The target is the Legionella N-acyltransferase YncA: MLDFKLREATLQDWPQILSIYNYYIVNTVFNFELQTYCLSSRAAWFENFQEGSPYQLLIIVDKQNTVIGYAATTPFNPVTGYHTSFNVSVYCHPEFIGLGLGTHLLNELIERNTYSSMAHRLYAGITIPNDSSMNLFQKFNFVKVAHFTDVGYKFDRYWDVVWFERCI

The starting binder is a nanobody: QLQLVESGGGLVQAGGSLRLSCTASGRANFMGWFRQGPGKEREFVARIDVSDGSTYYADSVKGRFTISRDNAKNTLYLQMNSLKSEDTAVYYCAALYSVGGSRGRLSLSWGKGTRVTVSS

Backbone model:
């Protein structure tokens, strides 16, 4: 059957990670990006994961290094006083949703951030309805701290976003 | 390798019920049901987290299907009620589990499937 490995992403994994993100841009409201990226237009996001950075980009891959999911910490806000607050995102390759891969990714991401002690708070913004994502973050002791009504506009309608917070 | 054996498929009239079973040869972190209808891609139906019993369902089956597990028998169930013709498919059991106790290594196993046919 299929065997998978969880590891840090390298430069060679970036095209596949971007391909997953672009799928969700086009097909979902899990983010409010309205146009897809190429590697050059997404360069600032990938720069978060350079050597020595406190931010992490973890992937699950098969034996052929096909990326089936990723999770990342990134700045919560670029203003310098927020540097101890990290944003968390988790995406699964669309052909592998429903298998619990997000649980494994988030668990490892939290464990690494606990050991590094670089973050004080973790945040996740979740467009609702999304019971799967809400249940995932609640399982890892994230707590709902905000509900923004009609904050996103995509697919010709408005969407609510709830924010979850975890101490670390 | 974890082995999965499905049973309980068959022919049923629309509006009827069936219960599928999947017996696993060992423990998994997650177990679930997927299905593949005629001329369609395999799609997610339901899953259960073995550690805490939490469940998740595809929108197309919410309120009609119930996933459950008998921990003592390592057996996963899918109770399917109010069946519709569009539920006709081969139903596959799937399990995601850690390999060799390693946190960073996972394996995905599939059963051979059991056919469900819903007649009108």
């Amino acid at each position: 059957m299929l065997d998978f490995k969880l590891r840090e992403a390298t430069l060679q994994d970036w095209p596949q990670i971007l391909s997953i993100y672009n799928y969700y841009i086009v097909n979902t409201v899990f983010n409010f990006e309205l146009q897809t990226y190429c590697l050059s237009s997404r360069a600032a996001w990938f720069e978060n994961f350079q050597e020595g950075s406190p931010y992490q980009l973890l992937i699950i891959v098969d034996k052929q290094n096909t990326v089936i999911g990723y999770a990342a910490t990134t700045p919560f806000n670029p203003v310098t006083g927020y540097h101890t607050s990290f944003n968390v995102s988790v995406y699964c390759h669309p052909e592998f949703i429903g298998l619990g891969l997000g649980t494994h990714l988030l668990n490892e991401l939290i464990e690494r951030n606990t050991y590094s002690s670089m973050a004080h708070r973790l945040y996740a913004g979740i467009t609702i309805p999304n019971d799967s994502s809400m249940n995932l973050f609640q399982k890892f002791n994230f707590v709902k701290v905000a509900h923004f009504t009609d904050v996103g506009y995509k697919f010709d309608r408005y969407w609510d976003v709830v924010w979850f917070e975890r101490c670390i | 390798q974890l082995q999965l054996v499905e049973s309980g498929g068959g022919l049923v009239q629309a509006g009827g019920s069936l219960r599928l079973s999947c017996t696993a040869s060992g423990r998994a972190n997650f177990m679930g049901w997927f299905r593949q209808g005629p001329g369609k891609e395999r799609e997610f139906v339901a899953r259960i987290d073995v550690s805490d019993g939490s469940t998740y369902y595809a929108d197309s089956v919410k309120g009609r299907f119930t996933i459950s597990r008998d921990n003592a028998k390592n057996t996963l169930y899918l109770q399917m009620n109010s069946l519709k013709s569009e539920d006709t498919a081969v139903y596959y059991c799937a399990a995601l589990y850690s390999v060799g106790g390693s946190r960073g290594r996972l394996s995905l196993s599939w059963g051979k499937g059991t056919r469900v046919t819903v007649s009108s």

The site combines the target's N-terminal strand (Leu2 to Leu6), a loop around Gly98 to Gly100, and helices bearing His104, Glu108 and Lys139. Binder residues 104 to 108 pair with the strand through backbone hydrogen bonds. Numbering is sequential, not by an antibody scheme, and residues belong to the binder unless marked as the target's.

Every structure and outcome here is computed, with nothing measured in a lab. Each mutant is compared with its parent, the best design so far.

## Positions 98 and 104

Ser98 has no stable contact, and Gly104 makes a backbone hydrogen bond with target Leu6. If the parent acquires Ser98 to Thr and Gly104 to Tyr, which way does binding move?

Upward, the prediction says, and this mutant becomes the parent. Tyr104 keeps the backbone bond, lies against target Leu6 and Glu108, and hydrogen-bonds to that glutamate. Thr98 only grazes target His104. The ring plausibly covers surface that glycine leaves bare, though neither mutation is tested alone.

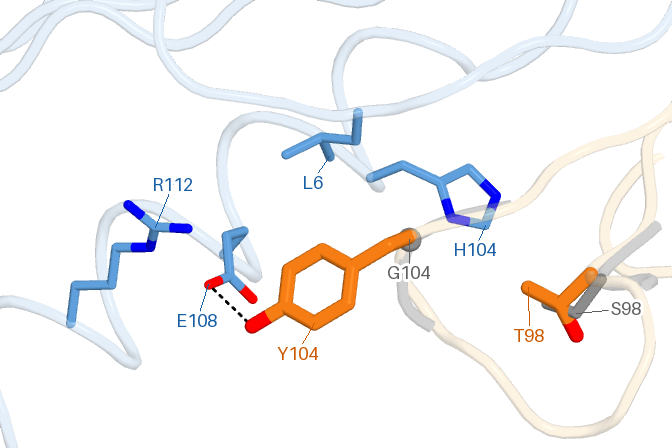
Gly104 to Tyr and Ser98 to Thr, with old side chains gray, new ones orange, and target Leu6, His104, Glu108 and Arg112 blue. Dashes in these pictures mark polar contacts in a single prediction; the text goes by what most predictions agree on, which may be fewer bonds.

## Positions 106 and 108

Leu106 rests on target Phe4 and His104, and Leu108 on target Leu2, Phe4 and Leu99. Do Leu106 to Phe and Leu108 to Tyr weaken or strengthen binding?

They weaken predicted binding, so the parent stays. Both rings keep the backbone pairing, but Tyr108 no longer packs against target Leu2. This hydrophobic patch may fit leucines better than flat rings.

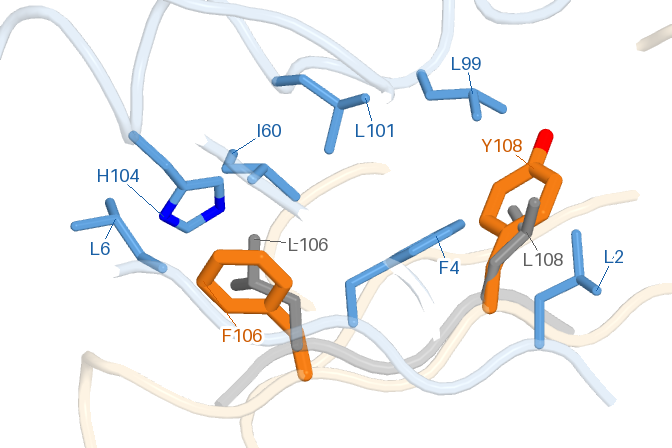
Leu106 to Phe and Leu108 to Tyr, near target Leu2, Phe4, Leu99 and His104.

## Positions 49 and 107

Asp49 forms a salt bridge with target Lys139, while Ser107 hydrogen-bonds to the target's Asp3 and Leu2 backbone. True or false: Asp49 to Gln with Ser107 to His costs binding?

True, and the predicted loss is large. Gln49 holds the lysine by only a hydrogen bond. His107 contacts target Met1 and still bonds to target Asp3, but gives up the bond to the backbone. Losing the charge pair is a likely cause, although the mutations are not separated.

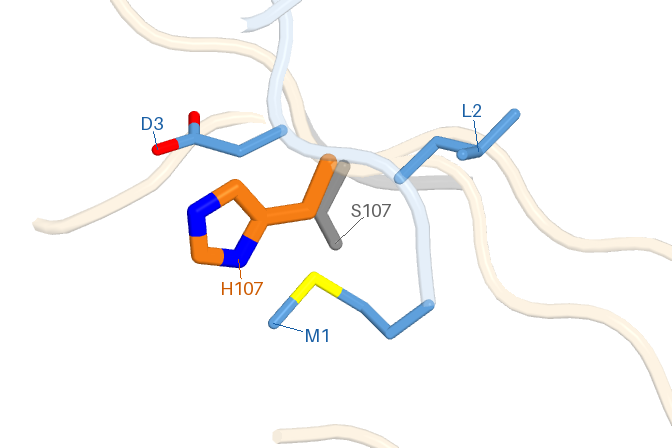
Ser107 to His, beside target Met1, Leu2 and Asp3.

## Positions 30 and 107

Phe30 lies on target Gly100 and Thr103, and Ser107 bonds to target Leu2 and Asp3. How do Phe30 to Gln and Ser107 to Val affect the favorability of binding?

It falls sharply in the prediction, which finds no reliable arrangement for the complex. New contacts therefore cannot be read. A polar amide may replace the ring poorly, but valine's share is unknown.

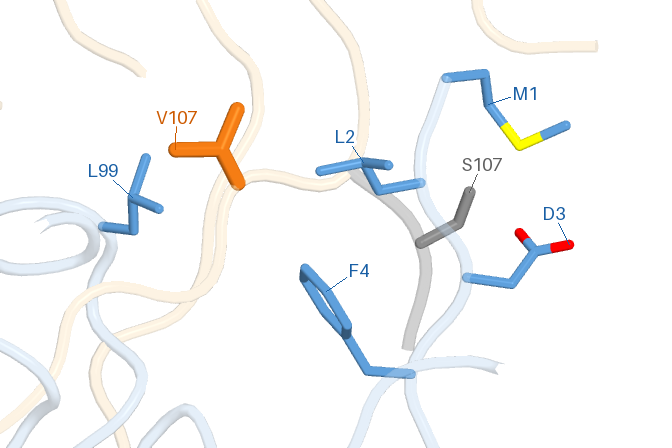
Ser107 to Val, overlaid on the parent's pose near target Met1, Leu2 and Asp3.

## Position 106

Leu106 pairs with the backbone of target Phe4 and nestles against that residue and target His104. Supposing Leu106 to Val is made alone, where does binding go?

Steeply downward, as modelled. Val106 keeps the same partners, while Tyr104 stops packing against target Leu6. The contacts explain little of so large a drop. Together with the phenylalanine mutant, it suggests that leucine's particular reach and shape matter here.

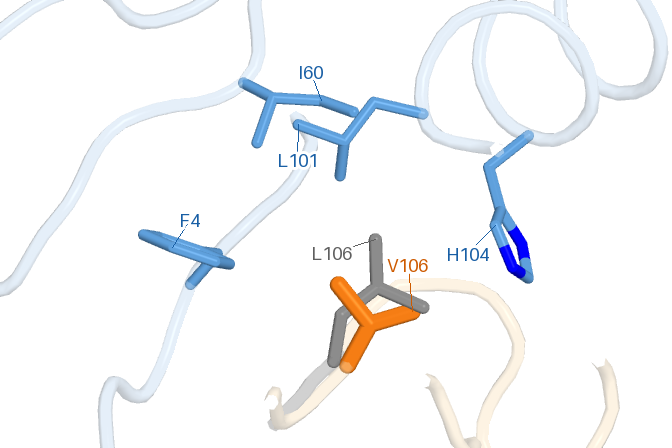
Leu106 to Val, among target Phe4, Ile60, Leu101 and His104.

## Position 99

Val99 makes no lasting contact with the target. Does Val99 to Pro weaken or strengthen binding?

Neither: predicted binding is about steady, and the parent is kept. Pro99 also stays clear of the target. Leu106 gains contact with target Ile60, while Leu96 and Tyr104 lose packing against target Phe4 and Leu6, respectively. The loop seems to absorb proline's rigidity through small adjustments.

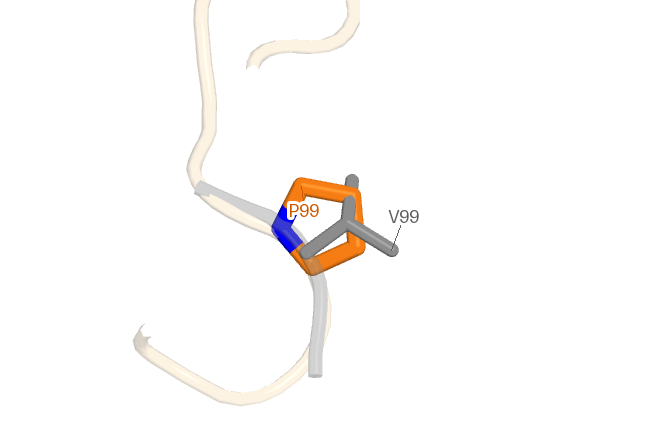
Val99 to Pro, with no target residue near enough to draw.

## Positions 105 and 108

Arg105 only brushes target Phe4, whereas Leu108 sits among target Leu2, Phe4 and Leu99. True or false: Arg105 to Thr with Leu108 to Trp sacrifices binding?

True: predicted binding drops heavily, and the binder cannot be placed with confidence. Tryptophan may be too bulky for the leucine's niche, though the loss of arginine could also contribute.

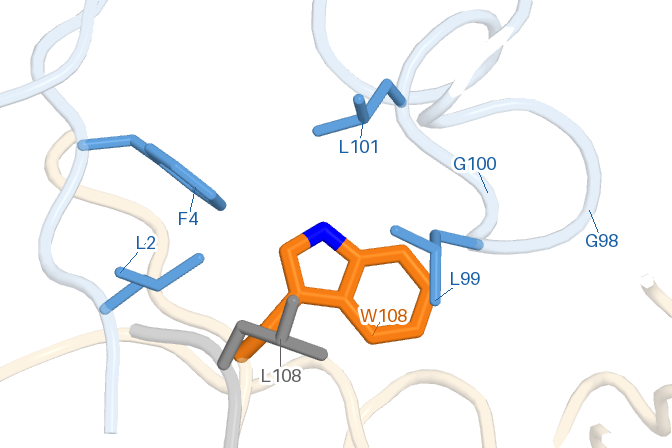
Leu108 to Trp, superimposed on the parent's pose near target Leu2, Phe4 and Leu99.

## Positions 29, 100 and 102

Asn29 leans on target His104, while the binder's Gly100 and Ser102 have no stable partners. What do Asn29 to Leu, Gly100 to Asn and Ser102 to Asn do to the favorability of binding?

It is predicted to rise, and all three pass into the new parent. Leu29 scarcely reaches target His104, and neither asparagine engages the target. Elsewhere, Asp52 gains a salt bridge with target Lys139, Arg47 meets target Gly100, and Arg103 adds a backbone hydrogen bond to target His104. The benefit may come indirectly through loop shape, and no single mutation can claim it.

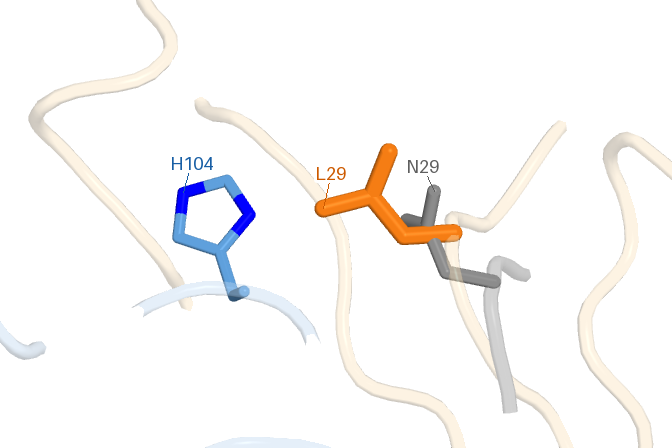
Asn29 to Leu, beside target His104.

## Positions 30 and 105

Phe30 covers target Gly100 and Thr103, and Arg105 now lies along target Lys5. Given Phe30 to Pro and Arg105 to Val, which direction does binding take?

Far downward in the prediction, with no trustworthy complex to inspect. Proline removes the aromatic surface and constrains the backbone, and valine lacks arginine's reach. Either could be responsible.

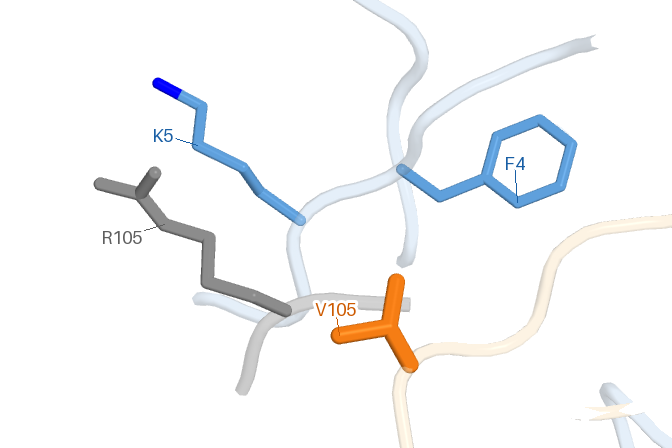
Arg105 to Val, placed on the parent's pose beside target Phe4 and Lys5.

## Position 30

Phe30 spans target Gly100 and Thr103, where loop meets helix. Does Phe30 to Leu strengthen or weaken binding?

It greatly weakens predicted binding. Leu30 reaches the glycine but not the threonine, and Arg47 and Trp110 both lose target Leu99. Hydrophobicity alone is evidently not enough. A broad ring probably suits the flat surface over a glycine, which also fits the glutamine and proline mutants.

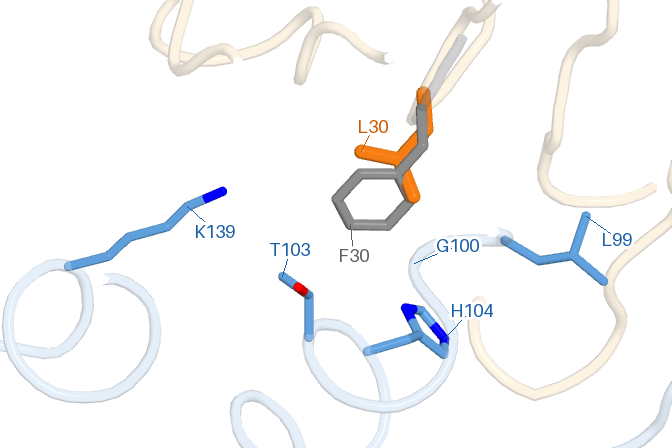
Phe30 to Leu, near target Leu99, Gly100, Thr103 and His104.

## Positions 49, 96 and 108

Asp49 pairs with target Lys139, Leu96 touches target Phe4 and Leu101, and Leu108 contacts target Leu2, Phe4 and Leu99. True or false: Asp49 to Glu, Leu96 to Gly and Leu108 to Tyr together cost binding?

True, by a wide predicted margin. Glu49 preserves the salt bridge, but Gly96 loses its hold and Tyr108 misses target Phe4. Stripping hydrophobic cover from that phenylalanine is a plausible cause, though the three effects cannot be disentangled.

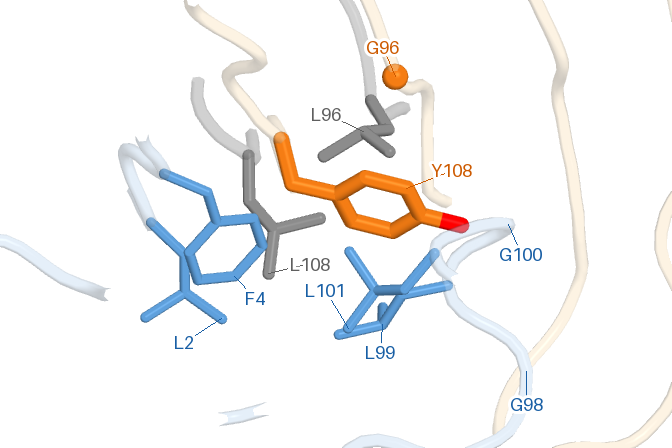
Leu108 to Tyr and Leu96 to Gly, around target Leu2, Phe4, Leu99 and Leu101.

## Position 107

Ser107 hydrogen-bonds to target Leu2 and Asp3. How does Ser107 to Gly change the favorability of binding?

It is essentially unaffected in the prediction, and serine stays. Gly107 loses those bonds and just skims target Leu2. The bonds probably add little, perhaps because water can satisfy the same groups.

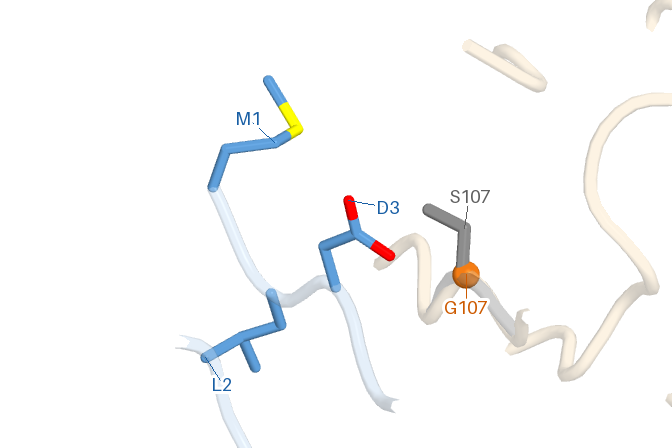
Ser107 to Gly, next to target Met1, Leu2 and Asp3.

## Position 52

Asp52, like Asp49, forms a salt bridge with target Lys139. If the parent takes on Asp52 to Lys, which way does binding shift?

Downward, as computed. Lys52 finds target Phe140, but the salt bridge is gone, and Asp49 loses its own as well. A positive charge beside the target's lysine likely disrupts the acidic group of residues holding it.

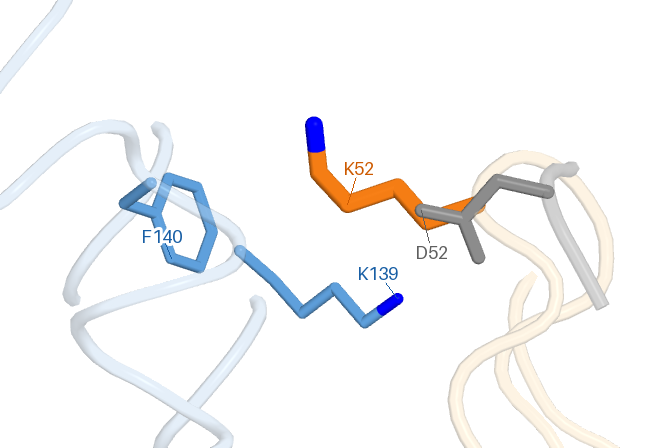
Asp52 to Lys, by target Lys139 and Phe140.

## Position 47

Arg47 stretches along target Gly98, Leu99 and Gly100, hydrogen-bonding to the backbone of the first. Is binding weakened or strengthened by Arg47 to Gly?

Neither, according to the prediction, so arginine remains. Gly47 has no stable contact, but Phe30 picks up target Gly98 and Leu99 while leaving target Thr103, and Tyr56 bonds to target Lys139. Neighbors may compensate, so a well-connected residue need not be essential.

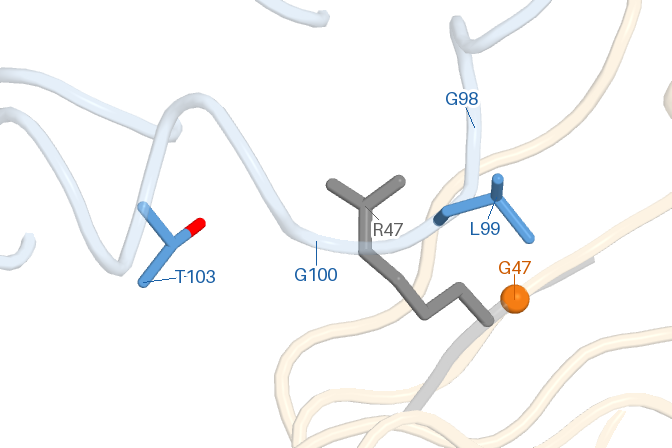
Arg47 to Gly, facing target Gly98, Leu99, Gly100 and Thr103.

## Position 107 again

Ser107 still offers its hydroxyl to target Leu2 and Asp3. True or false: Ser107 to Tyr gives up some binding?

False: predicted binding improves, and the mutation is kept. Tyr107 trades the hydrogen bonds for packing against target Met1 and Asp3. Arg105 gains a salt bridge with that aspartate, and Arg47 moves its hydrogen bond from target Gly98 to target Thr103. The ring's surface probably offers more than serine's bonds. Histidine reaches the same residues, but its mutant also lacks the charge at 49, which may mask any benefit.

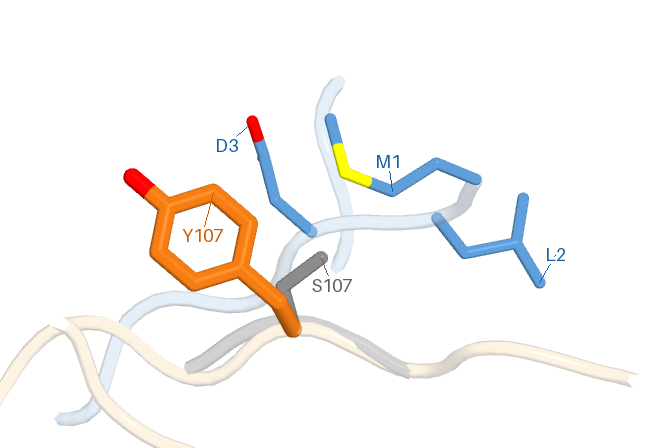
Ser107 to Tyr, alongside target Met1, Leu2 and Asp3.

## What the target wants

The best design carries Asn29 to Leu, Ser98 to Thr, Gly100 to Asn, Ser102 to Asn, Gly104 to Tyr and Ser107 to Tyr. Its interface is confidently modelled, and it is predicted to bind far better than the start.

Its sequence is: QLQLVESGGGLVQAGGSLRLSCTASGRALFMGWFRQGPGKEREFVARIDVSDGSTYYADSVKGRFTISRDNAKNTLYLQMNSLKSEDTAVYYCAALYTVNGNRYRLYLSWGKGTRVTVSS

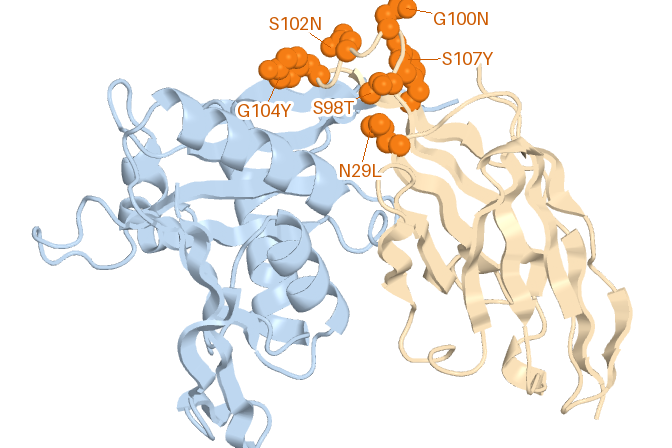
The whole final complex, with the target pale blue, the binder pale orange and the changed side chains as orange spheres.

The predictions favor backbone pairing with the target's N-terminal strand, supported by leucines around target Phe4. The evidence is clearest for Leu106, while that for Leu96 and Leu108 comes from combined mutations. They also favor tyrosine at 107 and probably 104, phenylalanine at 30 over target Gly100, and acidic side chains at 52 and probably 49 facing target Lys139.

Glycine at 47 or 107 and proline at 99 appear tolerated. The changes to avoid, as predicted, are shrinking or enlarging the central leucines, removing the ring at 30, and neutralizing or reversing the charges beside target Lys139.